# An antibody Fv against a Fic-like C-terminal domain

An arginine on a target helix lay where VH and VL met, its side chain paired with acidic VH residues and its backbone hydrogen-bonded to VL. It belonged to the Filamentation induced by cAMP protein Fic-like C-terminal domain-containing protein from Tissierellales. All structures and binding effects described here came from computation, not experiment.

Target: MIAKSSEHDGEHDGEHDEIQDITAKLLKFCKEPKTRVEIQEFLEIKSRSYLSQKILRPLIKGELLKLTIPDKPTSKNQKYYSNR

Starting Fv: VH: DVQLQESGPSLVKPSQTLSLTCSVTGDSVALGTWSWIRKFPGNRLEYMGFVDNEAYTNYNPSLKSRISITRDTSKNQYYLDLNSVTTEDTATYYCANLLDGYWGQGTLVTVSA VL: DIVLTQSPATLSVTPGNSVSLSCRASQSIRISLHWYQQKSHESPRLLIKYATTLNSGIPSRFSGSGSGTDFTLSINSVETEDFGMYFCQQSYTDDATFGGGTKLEIK

Predicted structure:
């Protein structure tokens, strides 16, 4: 039996457990549109690149998180919201 | 499979600009965060900077006055320009996606008169 | 700047024996610590990501542990292909930093 567990066996996959916790908080926080800075401060994530690539990109690809300005990904007015 | 490959000159004269290209296959430069790293003689690795999916750049403060990282999403490439090089910039230069652990094979650049 | 201090600088081991390599961070980086192997004339090869997660294709004799400031890479039953340099790298901030490395060599 593979110990790949979404039940977070604690010491089996620290990255996986961290991302699950962060995802739950993020989706709840983003029920109203939020900026990248607001998300980063709320989650206490120091790395812009970690937030963008490990948290936001998978959620956007999976359609759990959406952009307010999807046709201009580099917009400085961009916000993120959950699809409830 | 994501692959990164550096290209550019192997010899650059002092005071000139070192310009390198990273060609990416298997992932989109437009969607990722793409870094330049260099390894000096003596095995010291130094992060130089990145450009991300929003075209935002982050640069190592020690290089900030001399470095530029840009991208061309239509070619799926990103670039390093390092201005005003000295012999202390002699190193093996890597392009990398640090978050996913993908590295190019590296290119040795020698700065010499 | 987050400084990563690796010890020992050189580790001599007979194949078949097990070893542990240390990386200490100058401040808490939680689990944002990665381990690389680099052999002569090769690119760095990611072994362990986020302190404990084995990267795809890496032999299970490699494992990582630690959080906060103290991290360990363990190699059970070292094989001849394992000799080379080992680096830790942090991604806690956007300004990535690397440890000075540990050279694993044959005893």
């Amino acid at each position: 039996m593979i110990a790949k567990s979404s039940e977070h066996d604690g010491e089996h996959d620290g990255e996986h457990d961290e991302i699950q916790d962060i995802t739950a908080k993020l989706l709840k926080f983003c029920k109203e549109p939020k900026t990248r800075v607001e998300i980063q401060e709320f989650l206490e994530i120091k790395s812009r690149s970690y937030l963008s690539q490990k948290i936001l990109r998978p959620l956007i690809k999976g359609e759990l998180l959406k952009l307010t300005i999807p046709d201009k990904p580099t917009s400085k007015n961009q916000k993120y919201y959950s699809n409830r | 499979d994501v692959q990164l490959q550096e290209s550019g000159p192997s010899l650059v004269k002092p005071s000139q600009t070192l310009s390198l290209t990273c060609s990416v296959t298997g992932d989109s430069v437009a969607l990722g965060t793409w870094s330049w790293i260099r390894k000096f003689p003596g095995n010291r690795l130094e992060y130089m900077g990145f450009v991300d999916n929003e075209a935002y750049t982050n640069y190592n403060p020690s290089l900030k006055s001399r470095i530029s990282i840009t991208r061309d999403t239509s070619k799926n490439q990103y670039y390093l320009d390092l201005n005003s090089v000295t012999t202390e910039d002699t190193a093996t230069y890597y392009c990398a996606n640090l978050l996913d652990g993908y590295w190019g094979q590296g290119t040795l650049v020698t700065v010499s008169a | 700047d987050i400084v990563l201090t690796q010890s020992p600088a050189t580790l001599s081991v007979t194949p078949g024996n097990s070893v542990s390599l240390s990386c200490r961070a100058s401040q808490s980086i939680r689990i944002s610590l990665h381990w690389y192997q680099q052999k002569s004339h090769e690119s760095p090869r990611l072994l362990i990501k986020y302190a404990t997660t084995l990267n795809s294709g890496i032999p299970s004799r490699f494992s990582g542990s630690g959080s906060g400031t103290d991290f360990t890479l363990s190699i059970n039953s070292v094989e001849t292909e394992d000799f080379g340099m080992y680096f830790c790298q942090q991604s806690y901030t956007d300004d990535a930093t690397f440890g000075g490395g540990t050279k694993l060599e044959i005893k």

Numbering is sequential along each chain. Binder residues are marked VH or VL, and unmarked residues are the target's. Each variant was made from the template, the best design up to that point.

## VH T33Q

VH T33, in CDR-H1, rested against Q53 and hydrogen-bonded to it. With glutamine, predicted affinity was far lower. The longer side chain bonded to S49 instead, and the VH D27 salt bridge to R57 and VH L31 backbone bond to Q53 disappeared, suggesting a disturbed loop.

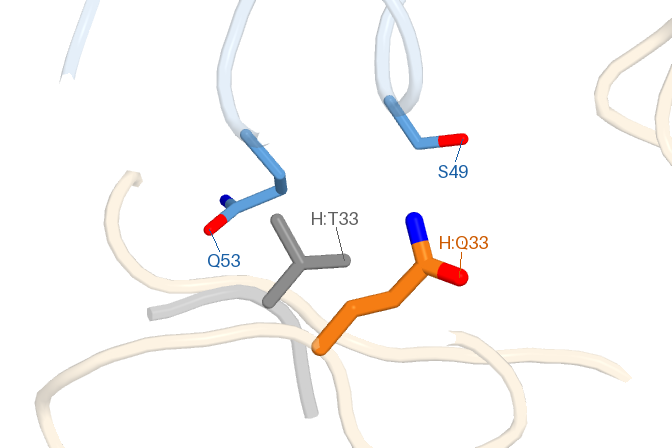
VH T33Q beside S49 and Q53, with the old side chain gray, the new one orange and target residues blue. Throughout, dashed lines are the polar contacts of just the one model drawn; the discussion ignores those that don't recur across predictions.

## VL T52S

VL T52, in CDR-L2, only grazed D13 and G14. Serine left predicted affinity about the same, and the template was kept. It made no lasting contact, and VL I31 left E18, so this edge of the interface seemed tolerant of a small change.

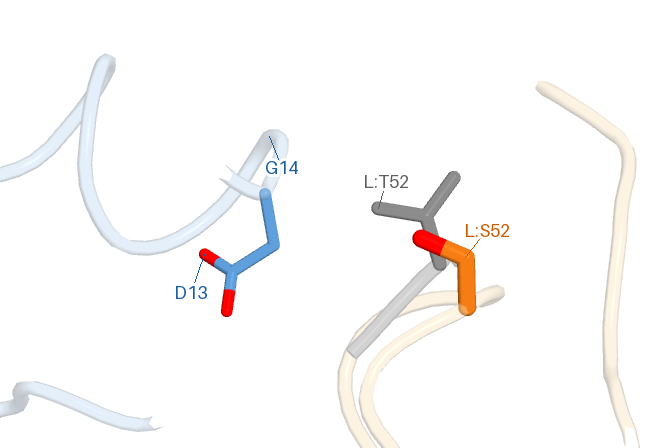
VL T52S near D13 and G14.

## VL D94L

VL D94, in CDR-L3, lay against S47 and R48 and hydrogen-bonded to S47, S49 and the backbone of R48 and S49. The leucine variant was predicted to bind far worse. It could not be placed reliably, probably because a hydrocarbon side chain cannot accept those bonds.

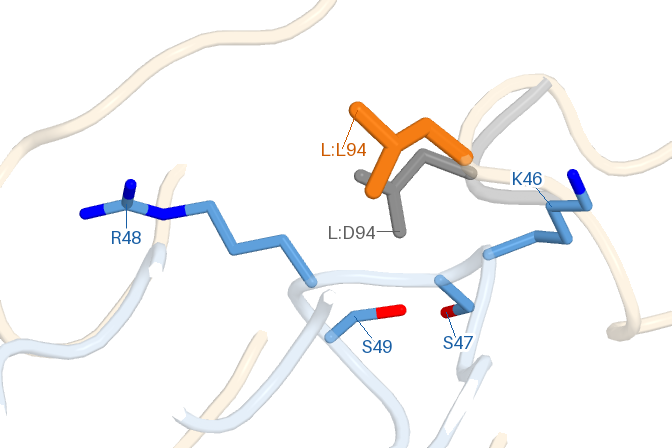
VL D94L laid onto the earlier pose, with K46, S47, R48 and S49.

## VL T93P

VL T93, also in CDR-L3, brushed K46 and S47. Proline weakened the modelled interaction. It packed against K46 and made a backbone bond to S47, but the pose shifted, and VH L31 and VH T33 lost their bonds to Q53. New contacts with R57, I60 and K61 apparently did not compensate.

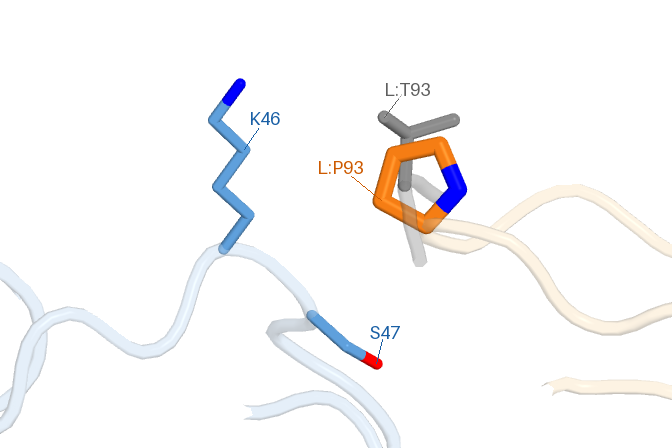
VL T93P beside K46 and S47.

## VL D94T

Threonine next replaced the aspartate that held S47, R48 and S49. Predicted affinity was much lower, and no dependable pose emerged. Since neither leucine nor a small polar residue could stand in, the site probably needed the carboxylate.

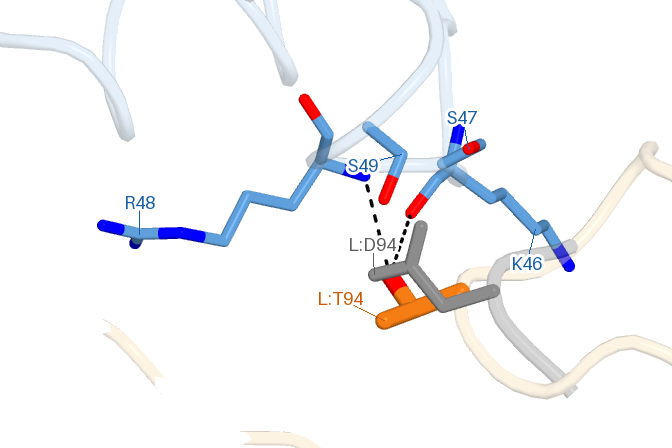
VL D94T with K46, S47, R48 and S49.

## VH L31F

VH L31, in CDR-H1, made a backbone hydrogen bond to Q53. With phenylalanine, the Fv was predicted to bind worse. The ring settled against R57 and that bond was lost. Q53 found other partners, but the rearranged network seemed a poorer fit.

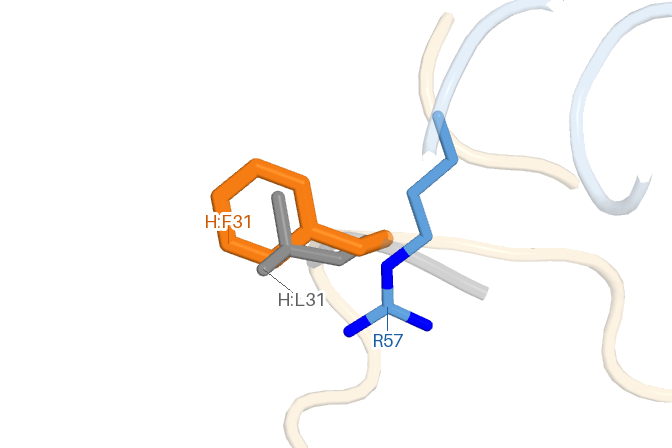
VH L31F beside R57, with the old binder laid onto the new pose.

## VH Y56K

VH Y56, in CDR-H2, leaned on R48. Lysine gave higher predicted affinity, and this variant became the template. Its charge sat near R36, which alone would not explain a gain. However, VH F50 now packed against R48, VH T57 made a backbone bond to R48, and VH T33 made one to Q53. Removing the ring may have allowed a better fit, outweighing the lost links from VH E54 to R48 and Y80 and from VH L99 to K54.

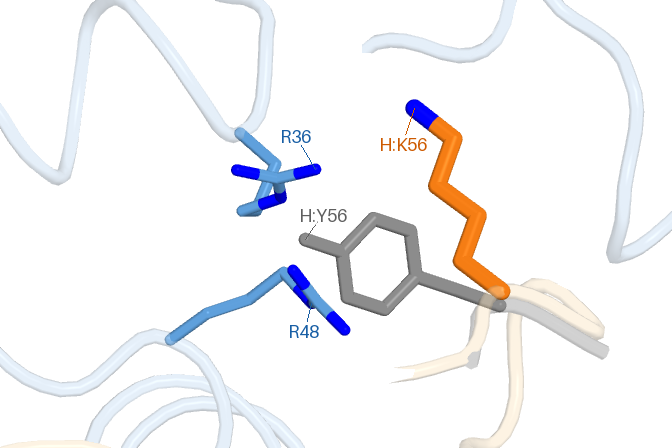
VH Y56K with R36 and R48.

## VH F50L

In the new template, VH F50 of CDR-H2 lay against R48 and S49. The modelled interaction got weaker with leucine, which scarcely reached S49. The larger aromatic ring was probably needed to fill this space.

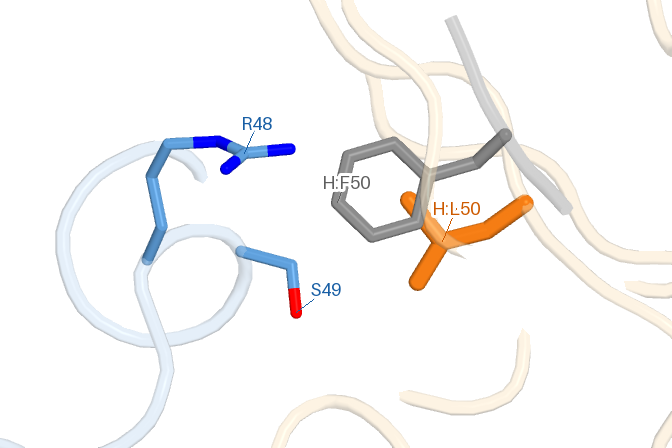
VH F50L beside R48 and S49.

## VH D27Q

VH D27, in CDR-H1, formed a salt bridge with R57. Changing it to glutamine lowered predicted affinity sharply. The neutral amide hardly met R57, and VH T33 lost its hydrogen bonds to Q53, suggesting that the charge pair also helped position the loop.

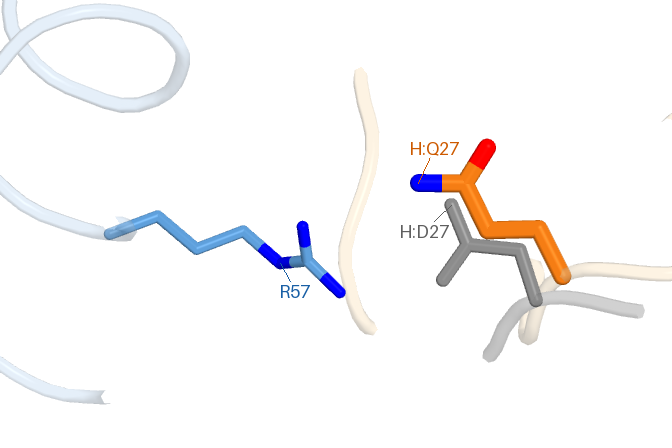
VH D27Q beside R57.

## VH L31D

Aspartate replaced VH L31, whose contact was the backbone bond to Q53. This variant was predicted to bind far worse. The residue packed against R57 and moved its backbone bond there, while VH T33 stopped packing against Q53. As with phenylalanine, trading Q53 for R57 appeared costly, even with a complementary charge.

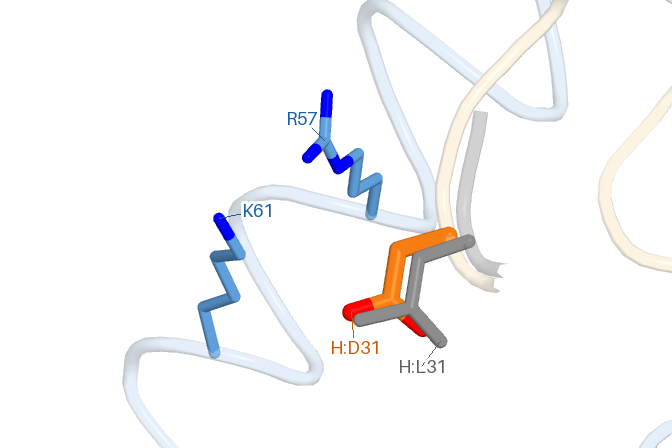
VH L31D with R57 and K61.

## VH K56R

VH K56 sat near the like charge of R36. With arginine, the modelled interaction became much weaker. The side chain pressed against the positive R48, and VH T33 lost its bonds to Q53, although VH E54 regained its bridge to R48. Both tyrosine and arginine put a broad, flat group against R48, which may have been unfavorable, especially with repulsion added.

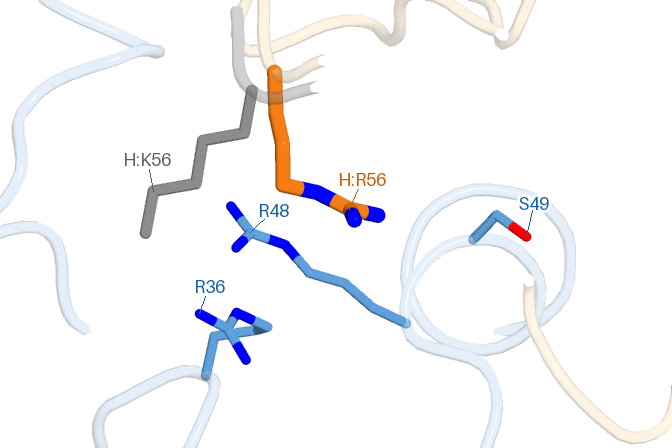
VH K56R with R36, R48 and S49.

## VL Y50I

VL Y50, in CDR-L2, packed against E15 and the target's own Y50. Predicted affinity was lower with isoleucine, which kept only E15. VH L99 picked up packing against Y50 and K54, but this apparently could not replace the ring's broad surface.

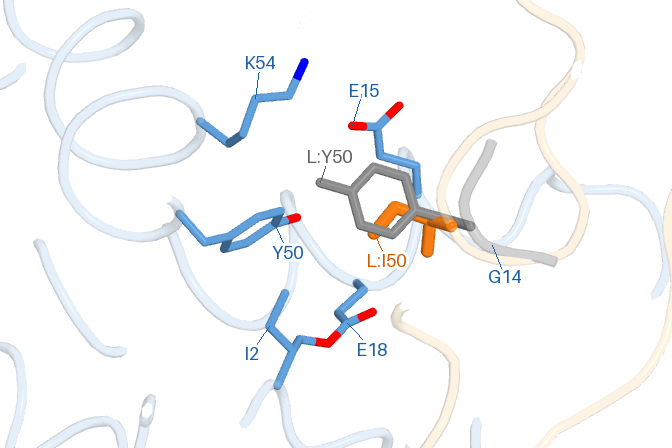
VL Y50I with target residues including E15, Y50 and K54.

## VH E54Y

VH E54, in CDR-H2, made a salt bridge with R36. The tyrosine variant was predicted to bind much worse, though its ring lay against R36 and hydrogen-bonded to Y80. The negative charge probably mattered more, particularly with VH K56 also near R36.

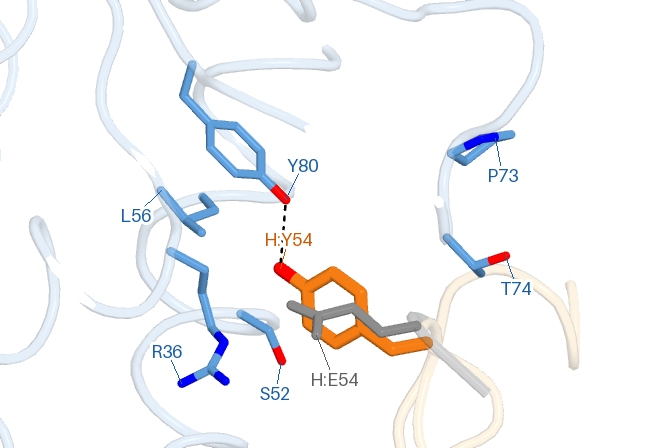
VH E54Y with target residues including R36 and Y80.

## VH G32P

VH G32, in CDR-H1, had only fleeting contact with Q53 and R57. Proline made the modelled interaction far weaker. It packed against S52 and Q53, but VH D27 lost its bridge to R57 and VH L31 its bond to Q53. The loop may have depended on glycine's backbone freedom.

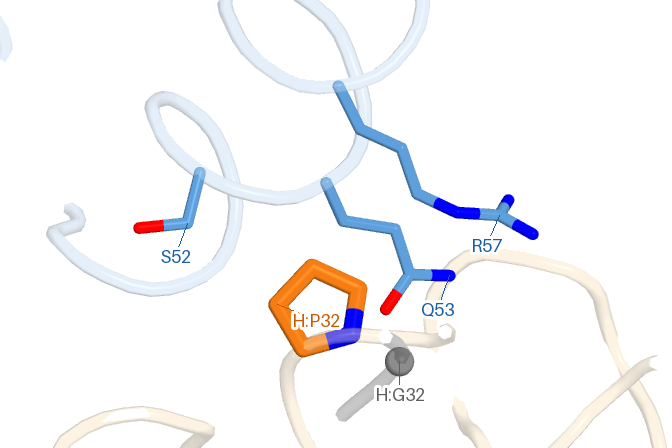
VH G32P with S52, Q53 and R57.

## VH L99D

VH L99, in CDR-H3, rested against S49 and Q53. With aspartate the Fv was predicted to bind better, and the change joined the template. The new residue hydrogen-bonded to S49, stayed against Q53 and restored the backbone bond to K54. VH T33 switched its hydrogen bonding from Q53 to S49, while VL D94 gave up its bond to the S49 side chain. A carboxylate plausibly suited these polar, basic surroundings better than leucine.

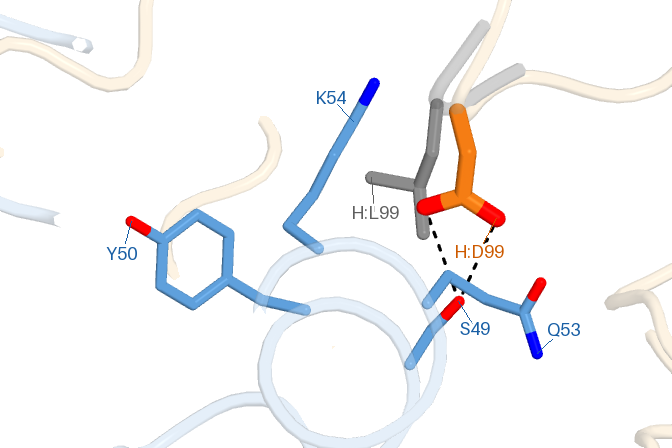
VH L99D with target S49, Y50, Q53 and K54.

## VL S91H

VL S91, in CDR-L3, just skimmed S47. Histidine brought much lower predicted affinity. The Fv took a different pose, with the ring touching and hydrogen-bonding to N77. The original arrangement may have lacked room for it.

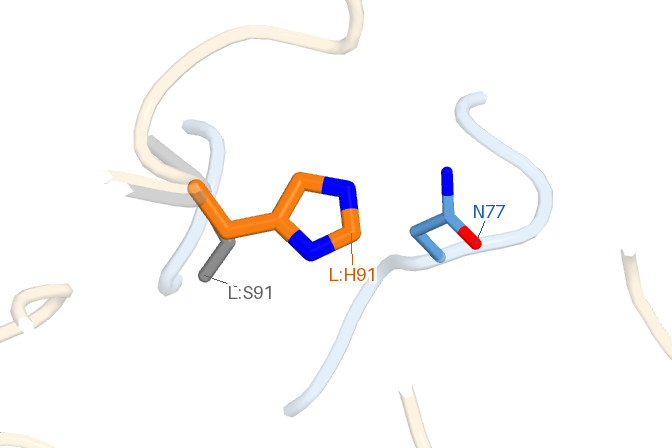
VL S91H beside N77, with the old binder laid onto the new pose.

## VH Y56K/L99D

The best design carried VH Y56K/L99D with VL unchanged. It was predicted to bind far better than the starting Fv, and its interface was modelled with confidence.

Final Fv: VH: DVQLQESGPSLVKPSQTLSLTCSVTGDSVALGTWSWIRKFPGNRLEYMGFVDNEAKTNYNPSLKSRISITRDTSKNQYYLDLNSVTTEDTATYYCANLDDGYWGQGTLVTVSA VL: DIVLTQSPATLSVTPGNSVSLSCRASQSIRISLHWYQQKSHESPRLLIKYATTLNSGIPSRFSGSGSGTDFTLSINSVETEDFGMYFCQQSYTDDATFGGGTKLEIK

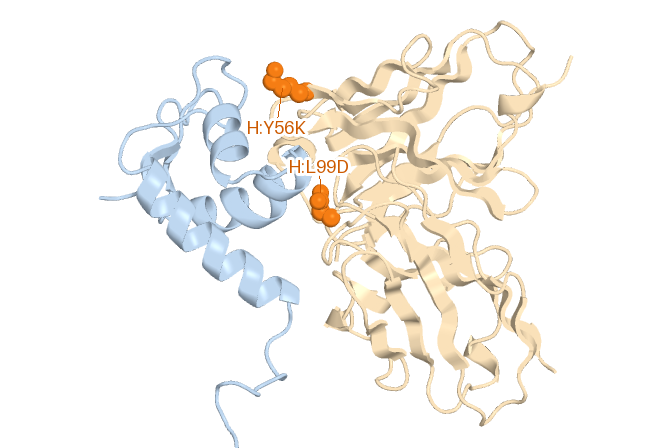
The final complex, with the target pale blue, the binder pale orange and the VH Y56K/L99D side chains as orange spheres.

## What the target wanted

The predictions favored acidic side chains facing the target's basic and polar residues: VL D94 at S47 to S49, VH D27 at R57, VH E54 at R36 and VH D99 at S49. Salt bridges from VH D52 to R48, VH D100 to K54 and VL R30 to E18 were also present, though no variant tested them.

Aromatic rings were preferred at VH F50 and VL Y50, leucine at VH 31, and lysine over tyrosine or arginine at VH 56. Small residues suited VH G32, VH T33 and VL S91.

The changes to avoid were removing the tested carboxylates, trading those rings for aliphatic side chains, and putting proline at VH 32 or VL 93. A new local contact often came with lower predicted affinity when established contacts were lost, so each change had to be judged across the whole interface.